The problem at this site is to cover a patch of mixed chemistry, where aromatic and aliphatic side chains lie among charged groups and exposed backbone across helix, strand and loop. A binder must bury the nonpolar surface without stranding the polar groups beside it. The target is a DUF2249 domain-containing protein from Betaproteobacteria, possibly a single domain of it, and the binder is a nanobody. All structures and effects on binding are a prediction model's estimates, not measurements.

Target sequence: MTGAGAPGARTWNADDGLHVDVRGLQAPQPLVLILQMVHEVGPHGVLIVHHDRDPLLLYPELVQIGWWAERIPGEPGEVRLRLAAAP

Starting nanobody: QVQLVESGGGLVQAGDSLRLSCAASGRISSDWVYGWFRQAPGKERERVASILIKGGITDYADSVKGRFTISRDNAKRTLYLQMNTLKPEDTAVYYCAARTLTHKIYWGQGTQVTVSS

Predicted complex (target, then binder):
């Protein structure tokens, strides 16, 4: 990612869903990227978020679009969330 | 720990109404997200409706908008799903769910709704 203002988030697919690592990004980039990716994966998709803190502003936004978040095991210091419309 | 128990399912005819209830036992919070999901035979579980009382937020799947209403009575610790104008495609096991502030999800065991044509 080399464009001006482009986030440094890494994404990859795995057996449990599409992963996005937003650790190290400054607000509001994690929120913006997560919501963009939720929209892109669509109502049957699963997004696995790797975050360095509990993103409290994300959760009301998810409810408004019919998505749910579940905390799943992650690395030490990581908040890992599974996002889905049907968890 | 929290237990969720659904009730109110049954066999009805197309066009009928039903109201599902989800009673919660144990410690719950108005800050949690509550919802209804359903699963028809051979299909993946799908969202039906969600509510976050704090903030007045509700969400509905497109297939139920205008027909179903989610509500919660905090005094009775009960989540409701009012289902109007039922269709055969609404036939499913309906589950209530609650997401805690620590983002754990509790599930009920489900109640069967069968809508005959």
């Amino acid at each position: 990612m080399t464009g001006a203002g482009a986030p440094g988030a890494r994404t990859w697919n795995a057996d449990d869903g599409l992963h996005v690592d937003v650790r190290g990004l400054q607000a509001p980039q994690p929120l913006v990227l997560i919501l963009q990716m939720v929209h892109e994966v669509g109502p049957h998709g699963v997004l696995i978020v790797h975050h360095d803190r509990d993103p409290l502003l994300l959760y009301p936004e998810l409810v408004q679009i019919g998505w749910w978040a579940e905390r799943i095991p992650g690395e030490p210091g990581e908040v890992r969330l599974r996002l889905a419309a049907a968890p | 720990q929290v237990q969720l128990v659904e009730s109110g399912g049954g066999l009805v005819q197309a066009g009928d109404s039903l109201r599902l209830s989800c009673a919660a036992s144990g410690r719950i919070s108005s800050d949690w997200v509550y919802g209804w999901f359903r699963q028809a035979p051979g299909k993946e579980r799908e969202r039906v409706a969600s509510i976050l009382i704090k903030g007045g937020i509700t969400d509905y799947a497109d297939s139920v908008k205008g027909r179903f209403t989610i509500s919660r009575d905090n005094a009775k610790r009960t989540l409701y799903l009012q289902m109007n104008t039922l269709k055969p495609e609404d036939t499913a096991v309906y589950y209530c769910a609650a997401r805690t502030l620590t983002h754990k999800i509790y599930w009920g065991q489900g109640t069967q709704v069968t809508v005959s044509s």

Numbering is sequential along each chain. Every mutation is made in the nanobody and judged against the incumbent, the best design so far.

## Mutant 1: Asp59→Asn

Asp59, in CDR2, rests against target Gly66 and hydrogen-bonds to its backbone. The model estimates that Asp59→Asn boosts binding, and this mutant becomes the incumbent. Asn59 still touches Gly66 but bonds to the backbone of target Gln64, while binder Ser50 loses its hydrogen bond to target Trp68. A neutral amide, able to donate hydrogen bonds, probably suits the backbone carbonyls at this helix end better than a carboxylate does.

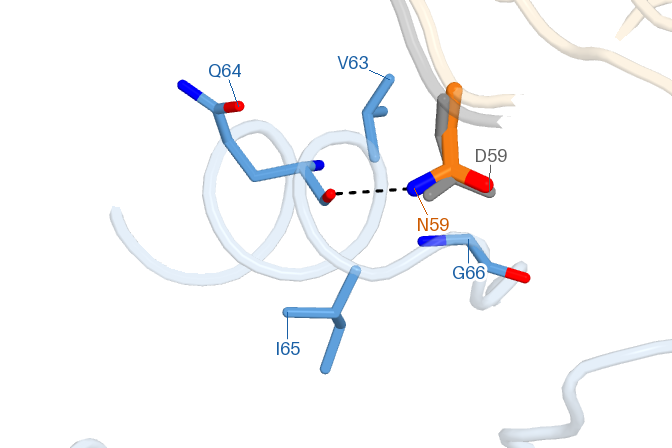
Asp59→Asn beside target Val63, Gln64, Ile65 and Gly66, with the old side chain gray, the new one orange and target residues blue. Here and below, any dashes link polar atoms that lie close in one sampled model; the text counts only contacts that most of the models share.

## Mutant 2: Ala98→Ser

Ala98, in CDR3, only grazes target Trp68. For Ala98→Ser, the computed call is much worse. The model can no longer place the nanobody reliably. So marginal a contact does not explain this, though the hydroxyl may disturb the base of the loop.

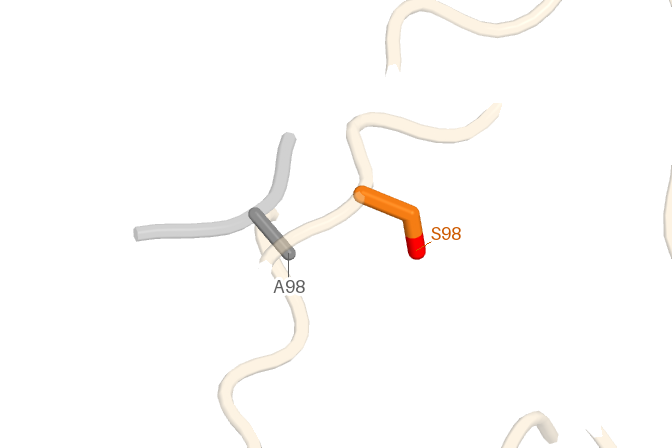
Ala98→Ser, with no target residue close enough to draw.

## Mutant 3: Leu101→Pro

Leu101, also in CDR3, has no lasting contact with the target. Should Leu101→Pro be made, recognition is expected to continue essentially unaltered, so the incumbent stays. Proline likewise finds no partner, and binder Phe37 loses contact with target Ala86, evidently at little cost.

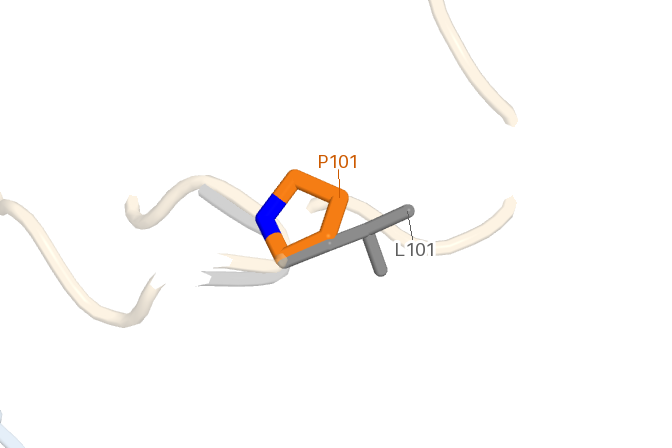
Leu101→Pro, with no target residue within drawing range.

## Mutant 4: Ser50→Phe

Ser50, in CDR2, lies against target Trp68. Engineered into the incumbent, Ser50→Phe greatly loosens predicted binding. No dependable binding geometry emerges. A phenyl ring might seem a natural partner for tryptophan, but it probably cannot fit the space a serine occupies.

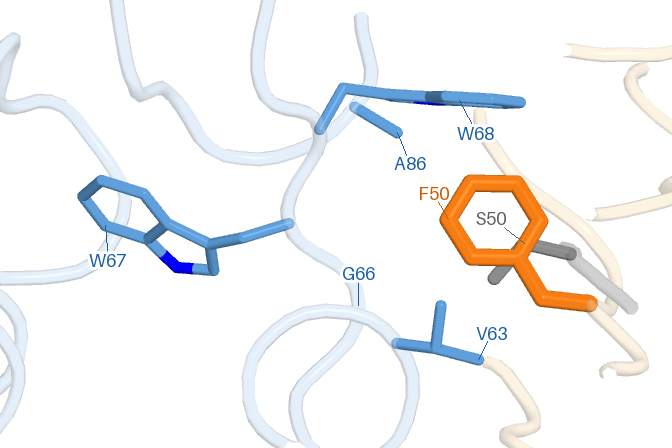
Ser50→Phe near target Val63, Gly66, Trp67, Trp68 and Ala86.

## Mutant 5: Tyr34→Ala

Tyr34, in CDR1, brushes target Trp68. The model estimates that Tyr34→Ala diminishes binding. Alanine keeps the faint contact, while binder Phe37 parts from target Ala86. Mutant 3 tolerates that same loss, so a likelier cause is that the tyrosine ring supports the nanobody's own structure.

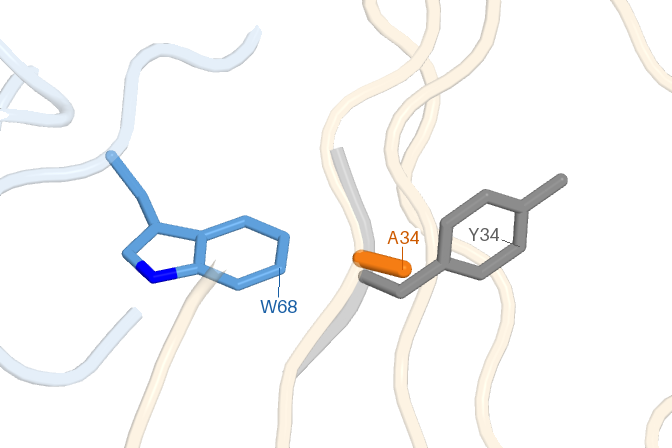
Tyr34→Ala beside target Trp68.

## Mutant 6: Asn59→Ala

The incumbent's Asn59 bonds to the backbone of target Gln64 and touches Gly66. Asn59→Ala draws a predicted call of far worse. The modelled complex becomes uncertain. Alanine sheds the original charge just as asparagine does, so neutrality alone is insufficient. The position appears to need a side chain that can hydrogen-bond to the target backbone.

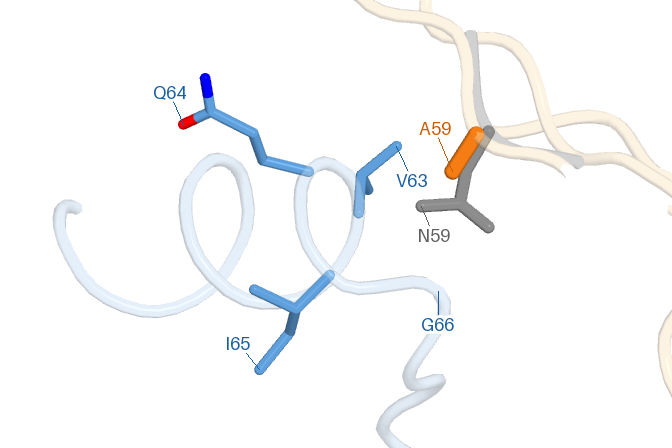
Asn59→Ala beside target Val63, Gln64, Ile65 and Gly66.

## Mutant 7: Ile105→Gln

Ile105, in CDR3, nestles against target Trp68, Glu70 and Pro87. Should Ile105→Gln be made, recognition is predicted to deteriorate sharply. The model settles on no trustworthy arrangement. Glutamine presumably puts a polar amide where the tryptophan and proline rings favor a branched hydrocarbon.

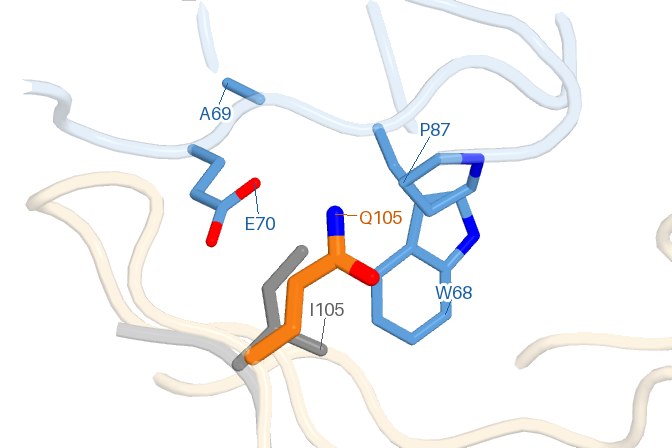
Ile105→Gln, overlaid on the incumbent's pose, with target Trp68, Ala69, Glu70 and Pro87.

## Mutant 8: His103→Gly

His103, in CDR3, hydrogen-bonds to target Asp54 and Tyr59, lies against Tyr59, Glu70 and Arg71, and forms a backbone-to-backbone hydrogen bond with Arg71. Introduced into the incumbent, His103→Gly greatly tightens predicted binding, and the mutant takes its place.

Gly103 retains only the backbone bond to Arg71, while binder Arg99 gains a hydrogen bond to the backbone of target Ala69. Removing the imidazole may relieve crowding, or glycine's flexibility may let the loop settle along the target strand. A side chain with many contacts can still cost more than it contributes.

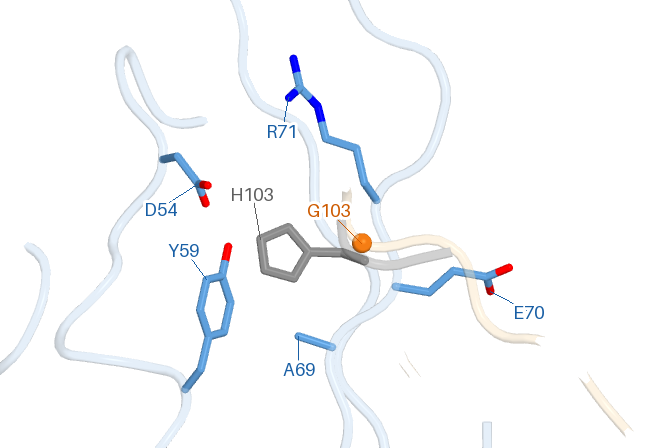
His103→Gly among target Asp54, Tyr59, Ala69, Glu70 and Arg71.

## Mutant 9: Val33→Ser

Val33, in CDR1, sits against target Val63 and Trp68. The model estimates that Val33→Ser weakens binding. Serine scarcely reaches either residue, and binder Ser50 trades its packing against Trp68 for a hydrogen bond. That bond apparently cannot compensate for the lost nonpolar cover.

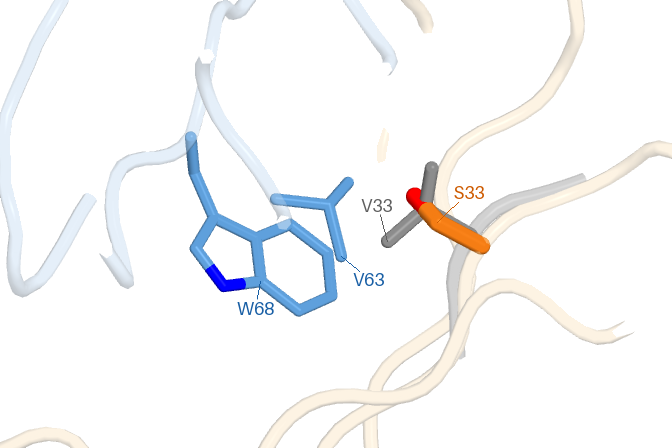
Val33→Ser beside target Val63 and Trp68.

## Mutant 10: Asp31→Ser

Asp31, in CDR1, makes no persistent contact with the target. For Asp31→Ser, the computed call is no real difference, and the mutation is not kept. Serine is equally uninvolved, which suggests that this charge matters little to recognition.

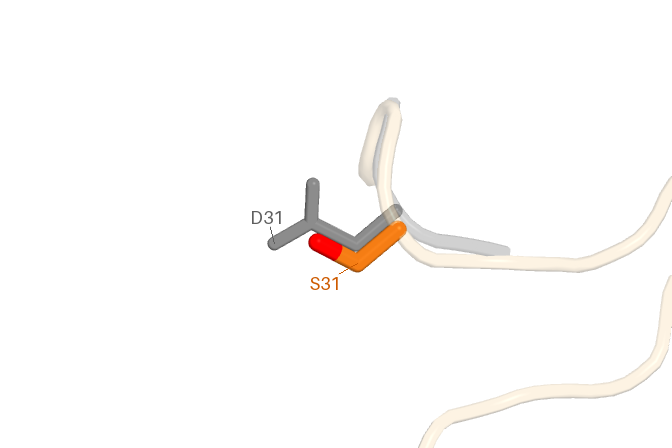
Asp31→Ser, with no target residue near enough to show.

## Mutant 11: Ile53→Ser

Ile53, in CDR2, does not consistently touch the target. Should Ile53→Ser be made, recognition is expected to deteriorate severely. The nanobody's placement becomes unreliable. Target contacts offer no explanation, but isoleucine may brace the loop that presents binder Leu52 and Ile57 to the target helix.

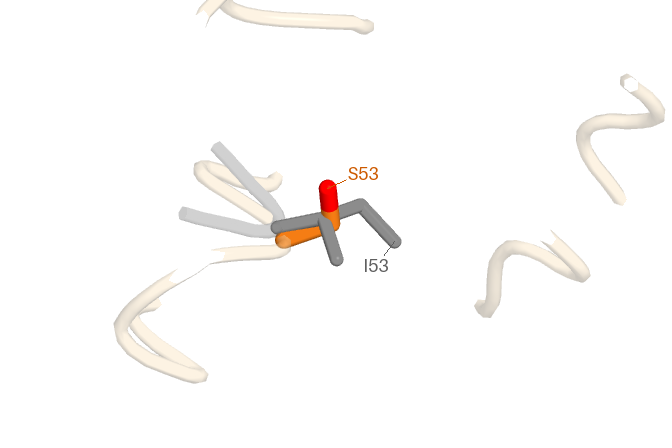
Ile53→Ser, with no target residue close enough to draw.

## Mutant 12: Gly35→Lys

Gly35, in CDR1, makes only glancing contact with target Trp68. Built into the incumbent, Gly35→Lys greatly loosens predicted binding. No convincing complex results. The absence of a side chain probably leaves room for the indole, room that a long, charged lysine would invade.

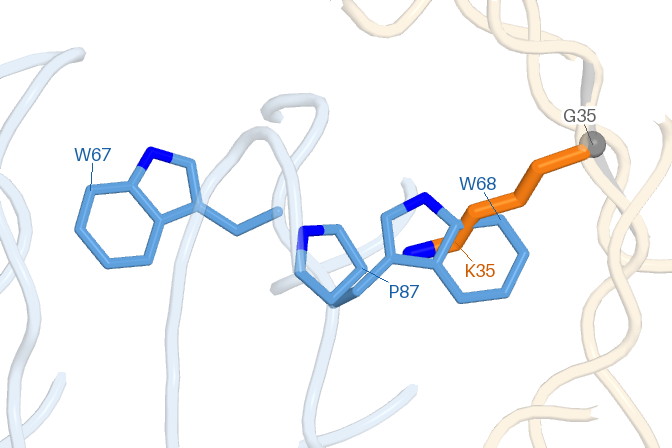
Gly35→Lys, overlaid on the incumbent's pose, with target Trp67, Trp68 and Pro87.

## Mutant 13: Lys54→Ile

Lys54, in CDR2, has no regular partner on the target. The model estimates that Lys54→Ile diminishes binding drastically. The mutant's position on the target is left undefined. The contacts do not account for this, although a β-branched residue may be a poor fit for the turn.

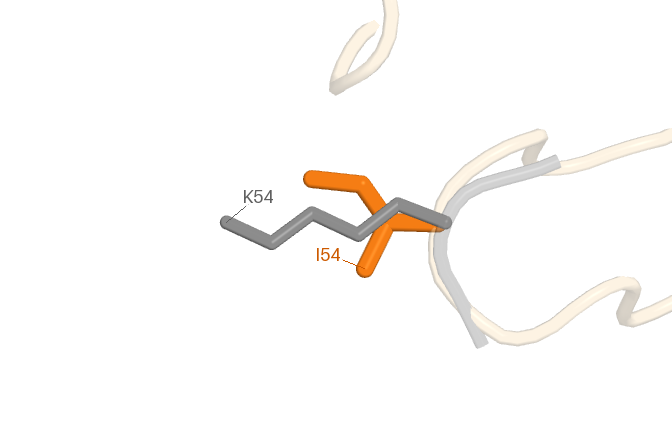
Lys54→Ile, overlaid on the incumbent's pose, with no target residue in drawing range.

## Mutant 14: Thr58→Pro

Thr58, in CDR2, also lacks a stable target contact. Thr58→Pro receives a predicted call of much worse. The model finds no secure docking. Proline removes a backbone NH and restricts the chain, which could displace the flanking Ile57 and Asn59, both of which meet the target.

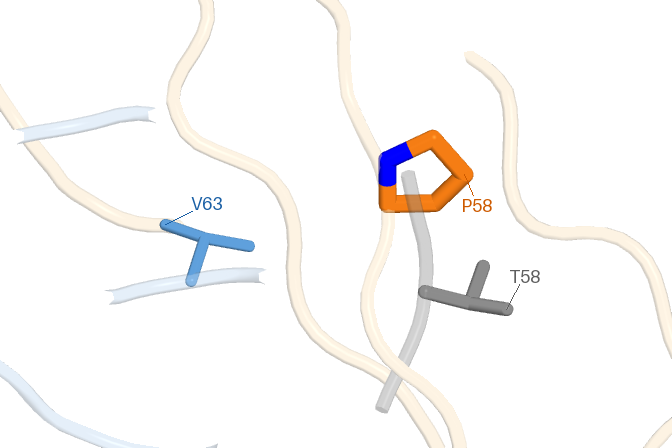
Thr58→Pro near target Val63.

## Mutant 15: Arg99→Asn

Arg99, in CDR3, lies along target Tyr59, Trp68 and Ala69, hydrogen-bonding to Tyr59 and to the Ala69 backbone. Should Arg99→Asn be made, recognition is predicted to deteriorate greatly. Asparagine keeps the Trp68 contact and the Ala69 bond, but loses Tyr59 entirely and no longer packs against Ala69. Binder Phe37 also leaves target Ala86. The shorter side chain apparently cannot span the two aromatic residues.

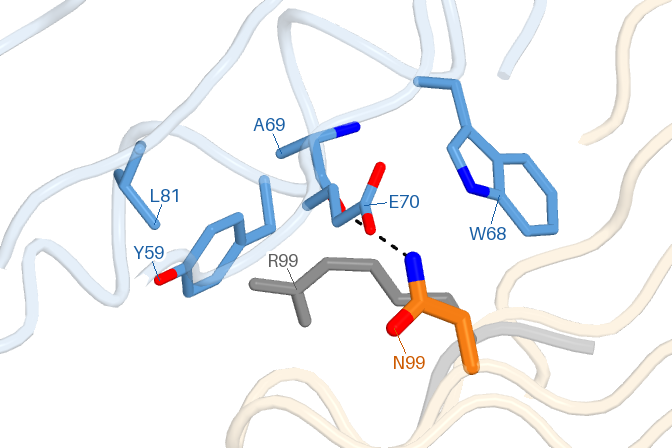
Arg99→Asn among target Tyr59, Trp68, Ala69, Glu70 and Leu81.

## Mutant 16: Thr102→Met

Thr102, in CDR3, lightly touches target Arg71. Engineered into the incumbent, Thr102→Met leaves predicted binding about where it is and is not adopted. Methionine makes the same slight contact, so its extra length seems to find nothing useful to cover.

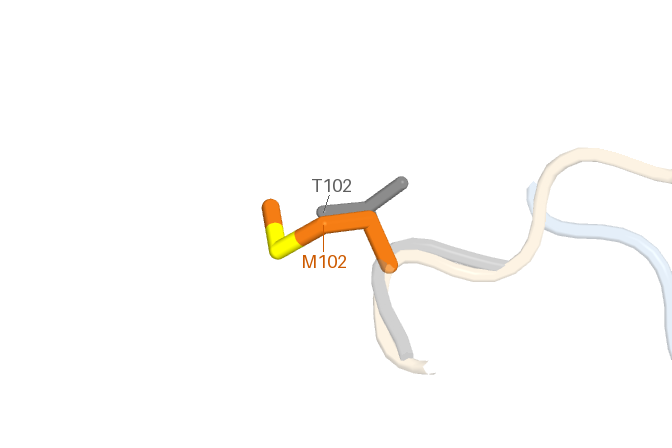
Thr102→Met, with no target residue close enough to draw.

## Mutant 17: Arg99→Ala

Arg99 bridges target Tyr59 and Trp68 and bonds to the Ala69 backbone. The model estimates that Arg99→Ala sharply diminishes binding. It yields no well-defined complex. Together with the asparagine mutant, this suggests that the position needs arginine's reach, and perhaps its guanidinium group as well.

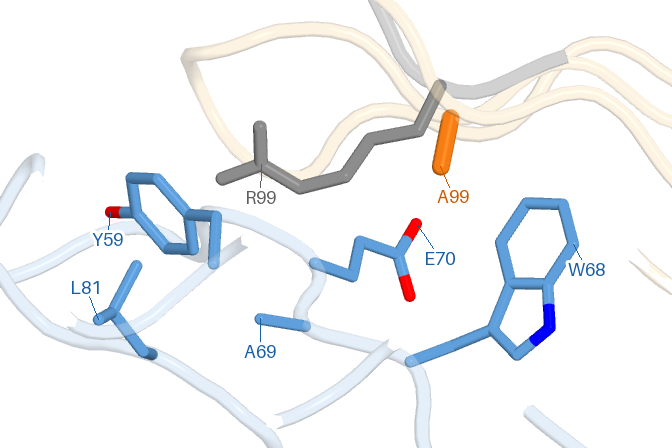
Arg99→Ala, overlaid on the incumbent's pose, with target Tyr59, Trp68, Ala69, Glu70 and Leu81.

## What the target asks of a binder

The best design is mutant 8, which carries Asp59→Asn and His103→Gly. It is predicted to bind far better than the starting nanobody, through a confidently modelled interface.

Final nanobody: QVQLVESGGGLVQAGDSLRLSCAASGRISSDWVYGWFRQAPGKERERVASILIKGGITNYADSVKGRFTISRDNAKRTLYLQMNTLKPEDTAVYYCAARTLTGKIYWGQGTQVTVSS

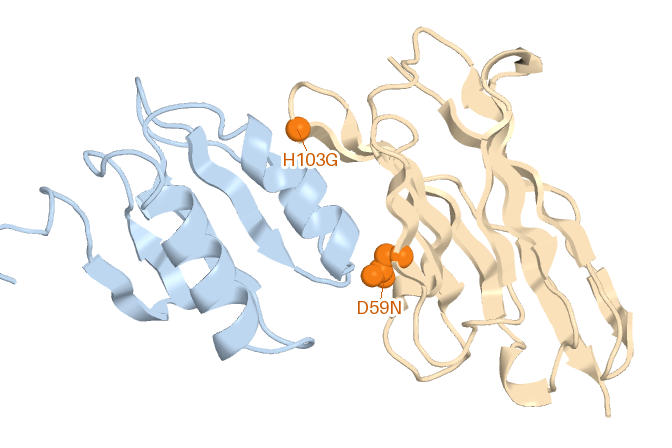
The final complex, with the target pale blue, the binder pale orange and the side chains that differ from the start as orange spheres.

The predictions favor a largely nonpolar enclosure for target Trp68, formed by binder Val33, Phe37, Ser50, Ala97, Arg99 and Ile105. Within it they prefer branched hydrocarbons at 33 and 105, and they keep 50 and nearby 35 small. Binder Leu52 and Ile57 cover target Pro60 and Val63, and Trp107 meets target Pro87, though these binder positions are untested.

Around this core, the model favors hydrogen bonds to the target backbone: from an amide at binder 59 to Gln64, from a long arginine at 99 to Ala69, and from the main chain of a glycine at 103 to Arg71. That arginine also engages target Tyr59. Framework Arg45 and Arg47, likewise untested, bond to the backbone of target Pro87 and Gly66, respectively.

The predictions disfavor polar replacements or added bulk around the tryptophan, and truncation at binder 59 or 99. Positions 31, 101 and 102 tolerate the substitutions tried, but distance from the interface is no guarantee of tolerance. Binder Tyr34, Ile53, Lys54, Thr58 and Ala98 touch the target little or not at all, yet the model favors retaining each, probably because they hold the binding loops in shape.